# Tuning an antibody against methyl-coenzyme M reductase I operon protein D

We start with an antibody Fv whose loops lie across strands and loops of our target, methyl-coenzyme M reductase I operon protein D from Methanothermobacter thermautotrophicus.

Here is the target: MDVQIFPHRLLGADTTEKLLNRLEDISGVKRMVIHGQRLPPEDHPDRRIISVKGHEFELQVKTGRVLLEIEDEDTIADIKRVCEDLLPFGYDVTPGKYIRTQKTVTDEIKYGEDLDKVPEELIGLTDQNARLSERATIIKRKKEH

And here is the starting design: VH: QVQLQESGPGLVKPSETLSLTCTVSGFSISGYELHWVRQAPGKGLEWLGVIDDDAYTDYNTPFTSRLTISVDTSKNQFSLKLSSVTAADTAVYYCARFGRMAFDHWGQGTLVTVSS VL: EIVLTQSPDFQSVTPKEKVTITCRASQSVFMFLHWYQQKPDQSPKLLIKHDFTLHSGIPSRFSGSGSGTDFTLTINSLEAEDAATYYCQQTDDWLLTFGQGTKLEIK

Predicted starting complex, target first:
């Protein structure tokens, strides 16, 4: 099942980093997506690299919502506990269907004519390796042997 | 209760600086962005710019050389200065609070007329 | 810059009718599209925020729909006090933009 976290204000990079790290520690959270307002193209204090459990991401937005795929309703209590600690200005946590198994506009832009050939687990926000998507660029590291 | 109130001179001469203050109450400014929006008589809404709770500003492209938005947290006040005004800057000026990705509270607006 | 184009610019309407106003974005704004009502000589008032959620205190005759680039505001049974100008607005980008407005008048 899916959950949307909707903070009552846009989140800067520091709060986004803290929130995502705390959410990643919740065993019932399977996928995470940030979505938000695009930052200006110039250098902006919130256009920076954040680290989520050793993975580096360049933020391109102020976070307006976080979409989560979760195992079950019991996970929601843990999510609310994290939000209560980090979002004192308020938030809404709303169950729903947010992470899609169907084609999106983003998928059409990304894959074009090859979209029908893409494995279903890579379409939309269900890709396990794309836990942070929608205006966060994954920074690849050279793997060590 | 959340309130925003614009204030400033209603008449400004061409080439001078338009200066407005937005006084806020009923909420902590440390949790919100404040925006300025204007509306020329009989026209639509035009976004001017924003200041966040860290005093970072972004301005609409046509105003980047003329617009300054600032905050005085000790007075719960936001200010707008628009330099080198012309008759085209005649409008009602609104301050608005940005919450939940939308303008959830607006001031009453103040008309500024640019005339000789 | 994301351009929002509303249709119609103006509509004269009869009470109790269903009214539909459209807003088209020049690129996808996902669900970060909002609707405001402005009555004569008043400040704008938030009607519908992202994901088509009615703002607190807004009558249920108002509803929003759409996604991506095409959005609709619906008034299901128009009342006289709904005579106003309606604006769409996007917050998908830091450079906020409004539609040009749709004026509703009572016949």

Numbering is sequential along each chain. Heavy-chain Glu33 and Asp52 form salt bridges with target Lys62, and heavy-chain Asp53 with target Arg9. The third heavy-chain loop covers target Phe6, His8 and Leu10, while the light chain follows target His35 through Pro40 and reaches target Arg135. All structures and outcomes here are computed, with no experiment behind them. We compare each design with the parent sequence, meaning the best so far.

## Heavy-chain D53G; light-chain F30Y, M31W, W94T

These swaps replace the heavy-chain partner of target Arg9 and three light-chain residues: Phe30 against target His35 and Arg135, Met31 against target Arg65, and Trp94 along target Arg38 through Pro40.

Predicted affinity falls sharply, so we keep the parent sequence. The antibody cannot be placed reliably. Losing a salt bridge and a broad aromatic surface may be responsible, but we cannot separate the swaps.

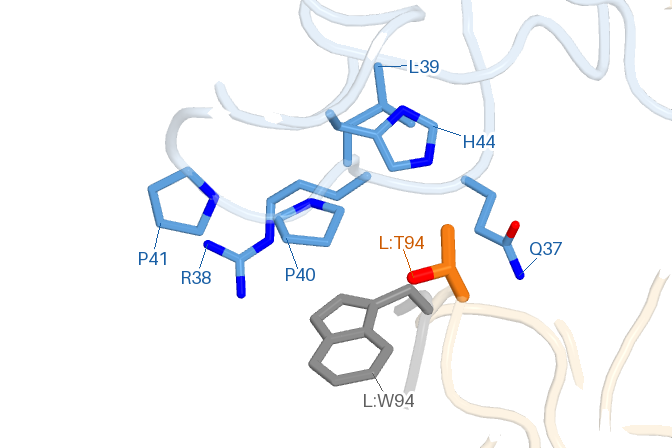
Light-chain W94T beside target Arg38 through Pro41, with the old side chain gray, the new orange and the target blue. Only one of the repeated predictions is pictured each time, with dashes for its possible hydrogen bonds; the text goes by what most predictions agree on, which may be fewer bonds.

## Light-chain T91S, D92A

Light-chain Thr91 hydrogen-bonds through its backbone to target Gln37. Its neighbor Asp92 forms salt bridges with target Arg38 and Arg135.

Trimming both leaves predicted binding about level, and the parent sequence stays. The salt bridges disappear, but the backbone bonds to target Gln37 and Arg38 survive, suggesting that the main chain does much of the work here.

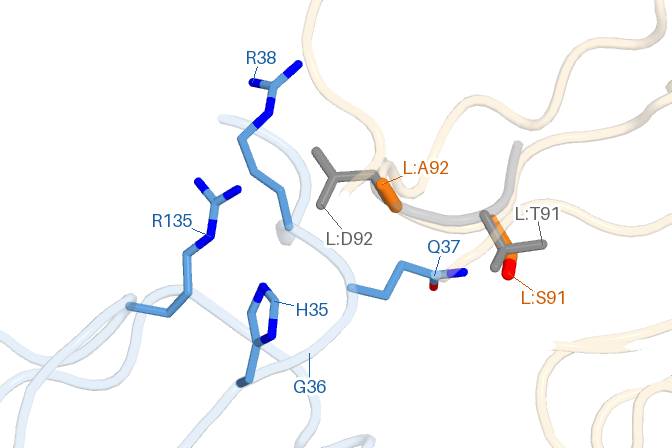
Light-chain T91S and D92A near target Gln37, Arg38 and Arg135.

## Heavy-chain D58W, R100N; light-chain H50L, W94M

Heavy-chain Asp58 grazes target Pro40 and His44, and heavy-chain Arg100 engages target Phe6, His8 and Asp92. Light-chain His50 also meets target Phe6, and light-chain Trp94 covers target Arg38 through Pro40.

This design is predicted to bind about equally well and is not adopted. The pose shifts: heavy-chain Asn100 hydrogen-bonds to the target backbone at Pro7 and Gly64, and the new tryptophan and methionine share target Pro40. Those gains may offset lost packing on target His35.

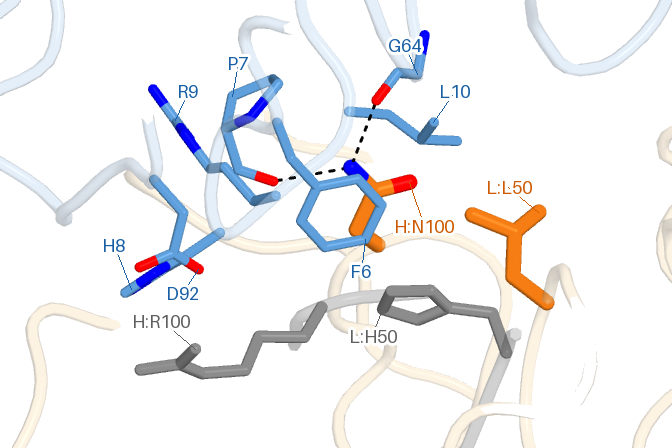
Heavy-chain R100N and light-chain H50L around target Phe6, His8 and Gly64.

## Heavy-chain D54R

Now we reverse the charge of heavy-chain Asp54, which has no consistent target partner.

The swap is predicted to boost binding slightly, and we carry it forward. The arginine rests on target Pro45 and pairs with target Asp46, so replacing an acid near that acid probably helps. It also approaches positive target Lys62, and heavy-chain Asp52 and Asp53 lose their salt bridges, perhaps limiting the gain.

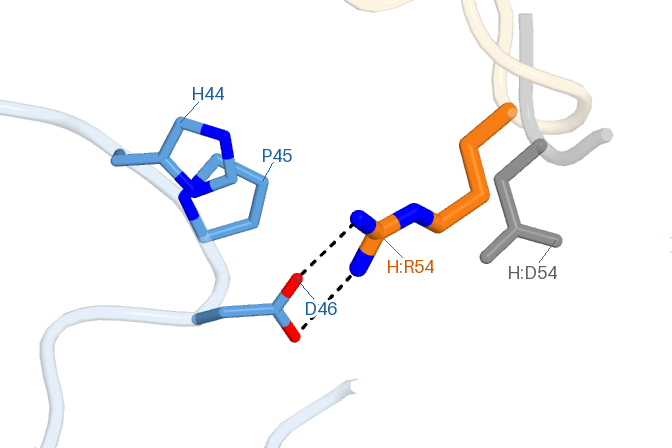
Heavy-chain D54R beside target His44, Pro45 and Asp46.

## Light-chain H50M

Light-chain His50, lying against target Phe6, becomes a flexible methionine.

Predicted affinity hardly moves, so histidine stays. Methionine touches the same ring, which suggests that either side chain can supply this packing.

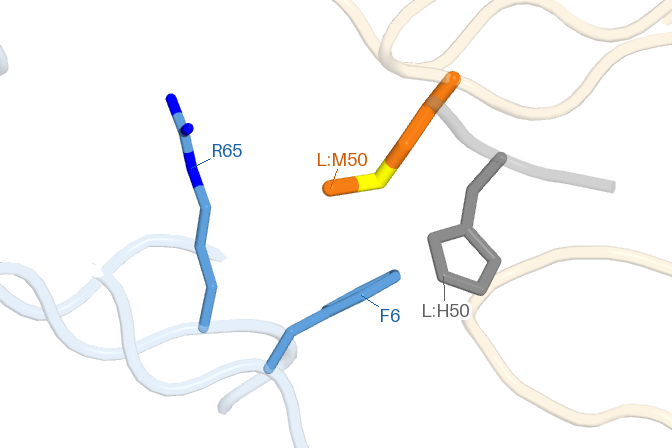
Light-chain H50M near target Phe6 and Arg65.

## Heavy-chain G31D, D58E

Heavy-chain Gly31 makes a backbone hydrogen bond to target Arg9, while heavy-chain Asp58 only brushes target Pro40 and His44.

The pair is computed to be favorable, and both swaps join the parent sequence. The longer glutamate reaches target Pro40, and heavy-chain Asp52 and Asp53 recover their salt bridges. The new aspartate scarcely meets target Arg9, so the benefit may come from packing and restored charge pairs, though neither swap is isolated.

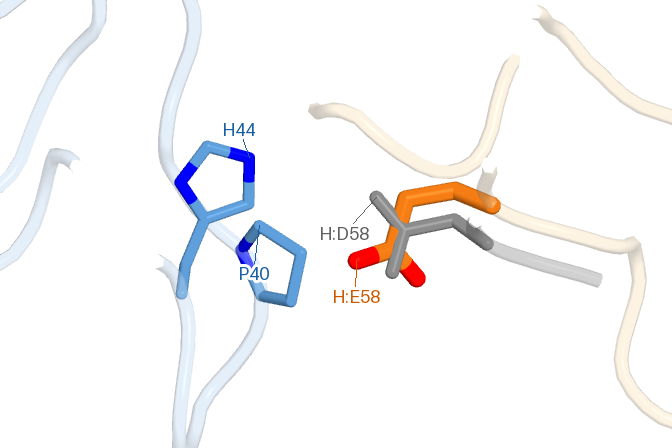
Heavy-chain D58E beside target Pro40 and His44.

## Heavy-chain E33D; light-chain W94Y

We shorten heavy-chain Glu33, a partner of target Lys62, and change the ring of light-chain Trp94, which now spans target Arg38 through Pro41.

The computed effect is neutral, and we take neither swap. Aspartate keeps the salt bridge and tyrosine covers the same stretch, so conserving charge and aromatic character appears sufficient.

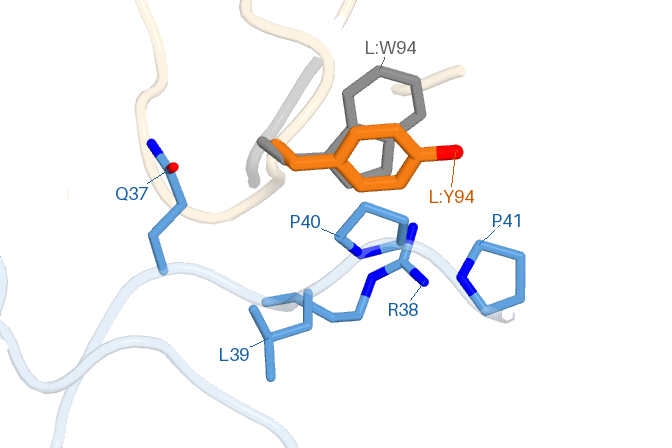
Light-chain W94Y along target Gln37 through Pro41.

## Heavy-chain E33F, F98M; light-chain F30H, T91L

Heavy-chain Glu33 pairs with target Lys62, and heavy-chain Phe98 touches target Leu10. Light-chain Phe30 meets target His35, Ala130 and Arg135, while light-chain Thr91 bonds to target Gln37.

Together these swaps are predicted to diminish binding greatly, and we discard them. No dependable pose emerges. Removing the acid beside target Lys62 or crowding target Gln37 could contribute, but both are guesses.

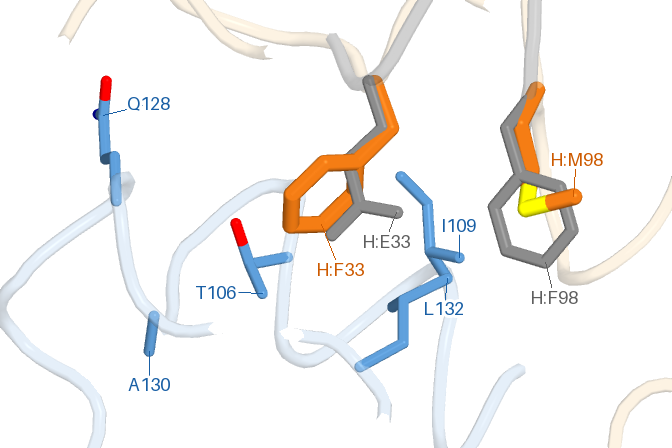
Heavy-chain E33F and F98M, with the old binder laid onto the new pose near target Thr106, Ile109 and Leu132.

## Heavy-chain R100Q

Heavy-chain Arg100 lies against target Phe6 and His8 and forms a salt bridge with target Asp92.

With glutamine, predicted affinity rises slightly, giving us a new parent sequence. The packing and the backbone bond to target His8 remain, while the amide hydrogen-bonds to target Asp92 and the backbone of target Phe6. Well-placed polar groups seem able to replace the charge.

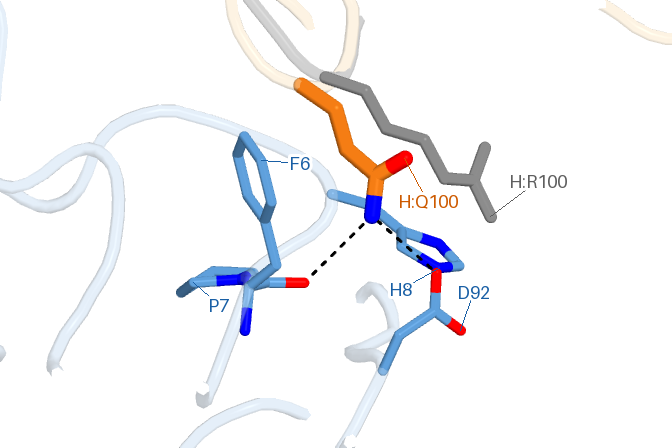
Heavy-chain R100Q among target Phe6, His8 and Asp92.

## Light-chain T91S

This time we only remove a methyl group from light-chain Thr91, whose backbone bonds to target Gln37.

Predicted binding is essentially unchanged, and threonine remains. Serine makes the same bond, so the methyl seems dispensable.

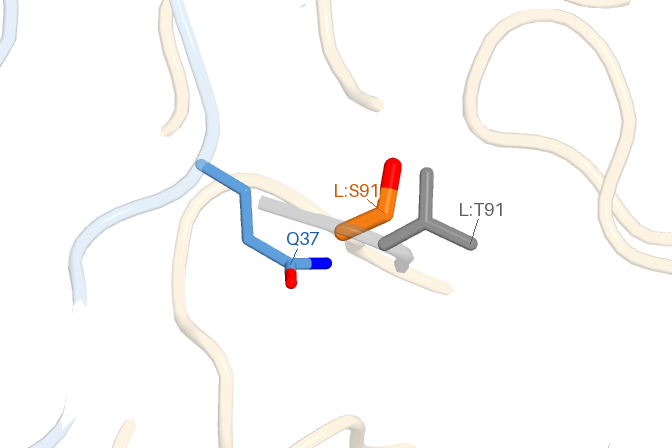
Light-chain T91S beside target Gln37.

## Light-chain F30L

Light-chain Phe30, now resting on target His35, trades its ring for leucine.

The swap is computed to be neutral, and we leave it out. Leucine contacts target His35 and Asp127, but salt bridges to target Arg38 and Arg65 disappear elsewhere, possibly balancing the added contact.

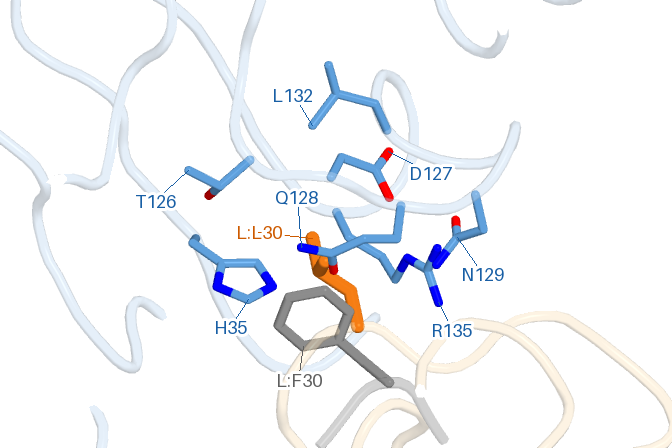
Light-chain F30L near target His35 and Asp127.

## Light-chain W94Y

Here tyrosine alone replaces light-chain Trp94 over target Arg38 through Pro41.

Predicted affinity holds steady, and we retain tryptophan. Tyrosine preserves the backbone bond to target Arg38 and covers target Leu39 and both prolines. Prolines often pack well against aromatic faces, and either ring seems adequate.

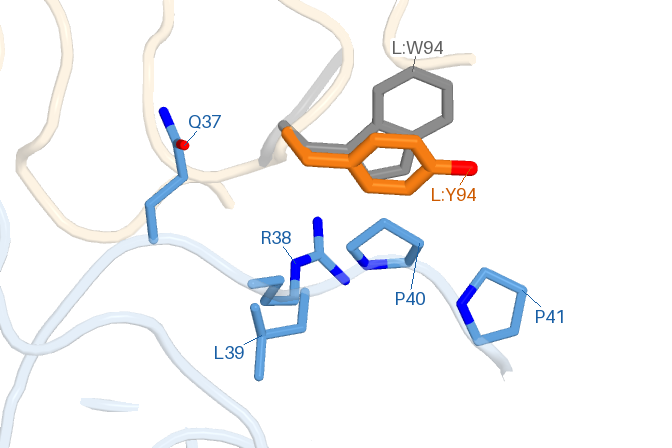
Light-chain W94Y beside target Leu39, Pro40 and Pro41.

## Heavy-chain G99N, Q100L; light-chain F30S, F32T

Heavy-chain Gly99 skims target His8, and heavy-chain Gln100 hydrogen-bonds to target Phe6 and Asp92. Both light-chain phenylalanines lean on target His35.

This design is predicted to bind worse, so we drop it. Leucine keeps the packing but cannot make the amide's hydrogen bonds. Light-chain Ser30 bonds to target Arg65 instead, and light-chain Thr32 finds no lasting partner. Losses on either chain could explain the decline.

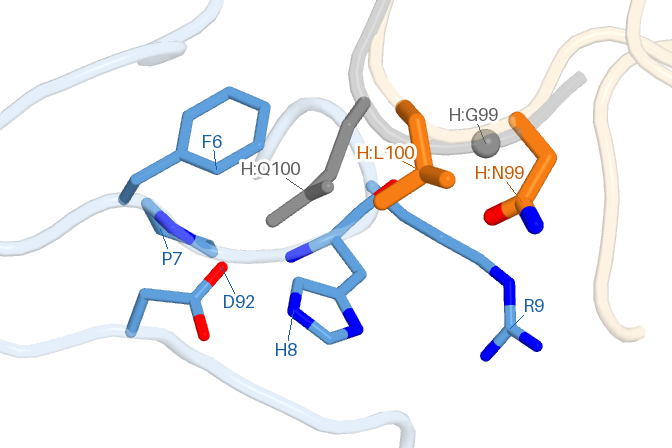
Heavy-chain G99N and Q100L near target Phe6, His8 and Asp92.

## Heavy-chain R54K, F98L; light-chain F30D, D51A

Heavy-chain Arg54 and light-chain Asp51 pair with target Asp46 and Arg65, respectively. Heavy-chain Phe98 touches target Leu10, and light-chain Phe30 touches target His35.

We see little change in predicted binding, and the parent sequence stands. Both salt bridges go, and leucine makes only glancing contact. Light-chain Asp30 may compensate by pairing with target Arg135 and hydrogen-bonding to target His35 and Ser133.

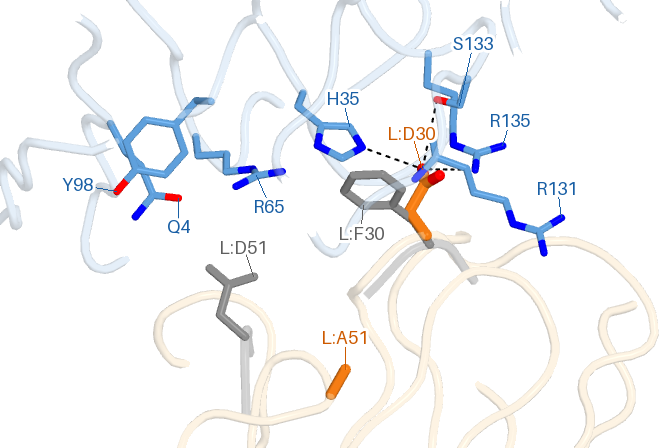
Light-chain F30D and D51A around target His35, Arg65 and Arg135.

## Heavy-chain E58M, Q100F; light-chain D92Y, W94N

Heavy-chain Glu58 meets target Pro40, and heavy-chain Gln100 bonds to target Phe6 and Asp92. Light-chain Asp92 pairs with target Arg38, while light-chain Trp94 covers target Arg38 through Pro41.

The combination is computed to be strongly unfavorable and is set aside. Phenylalanine loses the amide's bonds, methionine hardly reaches target Pro40, and asparagine packs against only that proline. New hydrogen bonds, including the tyrosine's to target Glu134, apparently cannot cover the combined losses.

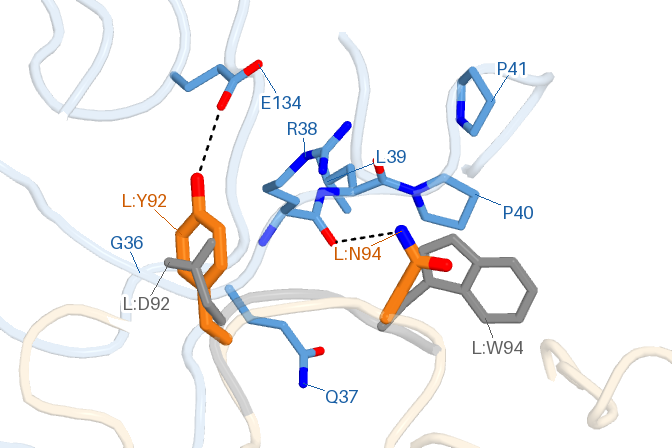
Light-chain D92Y and W94N near target Arg38, Pro40 and Glu134.

## Light-chain F30D

Next, aspartate alone replaces light-chain Phe30 at target His35.

Predicted affinity is about the same, and we do not keep the swap. The aspartate lies against target Arg135, this time without a salt bridge. The position appears tolerant of quite different chemistry.

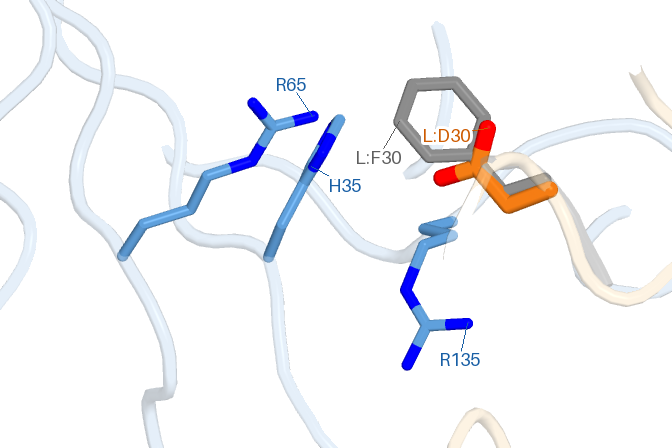
Light-chain F30D near target His35, Arg65 and Arg135.

## Heavy-chain G99I; light-chain F30L, T91S, D92A

Heavy-chain Gly99 grazes target His8. Light-chain Phe30, Thr91 and Asp92 contact target His35, Gln37 and Arg38, respectively.

This design is predicted to bind better, and all four swaps enter the parent sequence. Light-chain Ala92 gives up its salt bridge, keeps its backbone bond to target Arg38, and adds packing and a backbone bond to target Arg135. Isoleucine and leucine make only faint contact.

The light-chain swaps were neutral in earlier settings, so the gain could reflect the isoleucine shaping its loop or the swaps acting together. The contacts do not settle it.

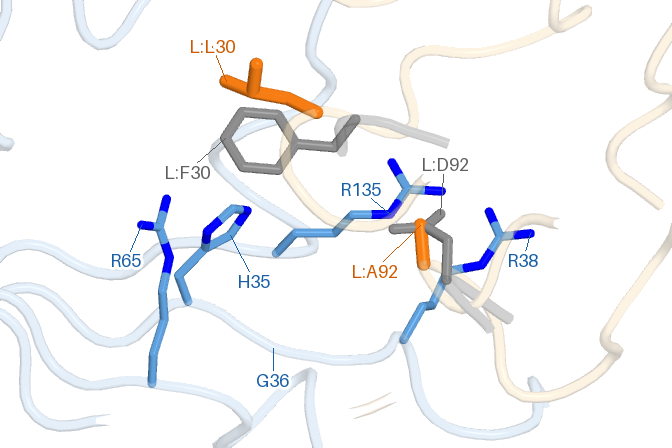
Light-chain F30L and D92A around target His35, Arg38 and Arg135.

## Light-chain A92Q

We lengthen light-chain Ala92, which sits against target Arg135 and bonds to the backbone of target Arg38.

Computed binding barely changes, so alanine stays. Glutamine keeps that backbone bond and exchanges target Arg135 for hydrogen bonds to target Gly36 and Glu134, apparently an even trade.

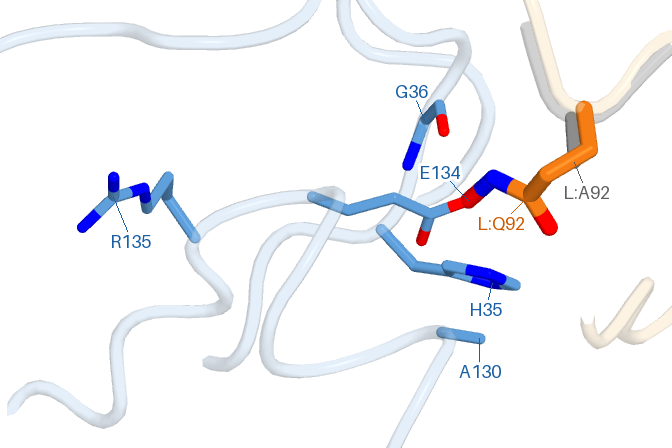
Light-chain A92Q near target Gly36, Glu134 and Arg135.

## What this target wants

Our best design carries heavy-chain G31D, D54R, D58E, G99I and R100Q with light-chain F30L, T91S and D92A. It is predicted to bind far better than the start.

Here is its sequence: VH: QVQLQESGPGLVKPSETLSLTCTVSGFSISDYELHWVRQAPGKGLEWLGVIDDRAYTEYNTPFTSRLTISVDTSKNQFSLKLSSVTAADTAVYYCARFIQMAFDHWGQGTLVTVSS VL: EIVLTQSPDFQSVTPKEKVTITCRASQSVLMFLHWYQQKPDQSPKLLIKHDFTLHSGIPSRFSGSGSGTDFTLTINSLEAEDAATYYCQQSADWLLTFGQGTKLEIK

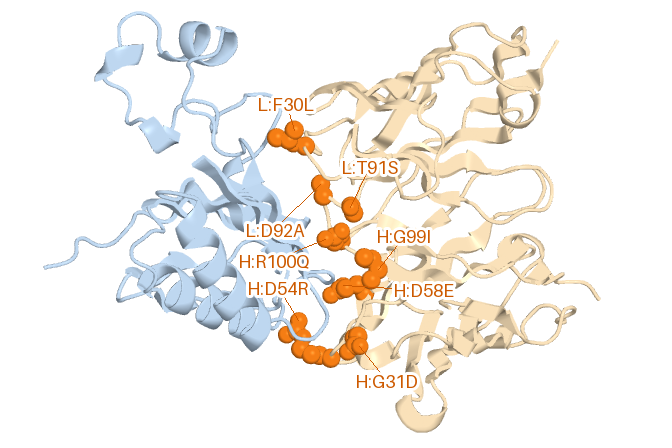
The final complex, with the target pale blue, the binder pale orange and changed side chains as orange spheres.

On the heavy chain, the predictions favor acids at 33, 52 and 53 facing target Lys62 and Arg9, and slightly prefer arginine to aspartate at 54, near target Asp46. Aspartate at 31 and glutamate at 58 are favored as a pair. Position 100 does best with glutamine, which both packs and hydrogen-bonds around target Phe6, His8 and Asp92.

On the light chain, they favor an aromatic at 94 over target Leu39 through Pro41, and backbone bonds from 91, 92 and 94 to target Gln37 and Arg38. Small residues suffice at 91 and 92, and help when combined with light-chain Leu30 and heavy-chain Ile99. Light-chain position 30 is permissive while light-chain Phe32 remains beside it.

The predictions caution against stripping the acids that face target Arg9 and Lys62, putting a hydrophobic residue at heavy-chain 100, or using small polar residues at light-chain 32 and 94. Each warning comes from designs with several swaps, so the cost of any one alone remains uncertain.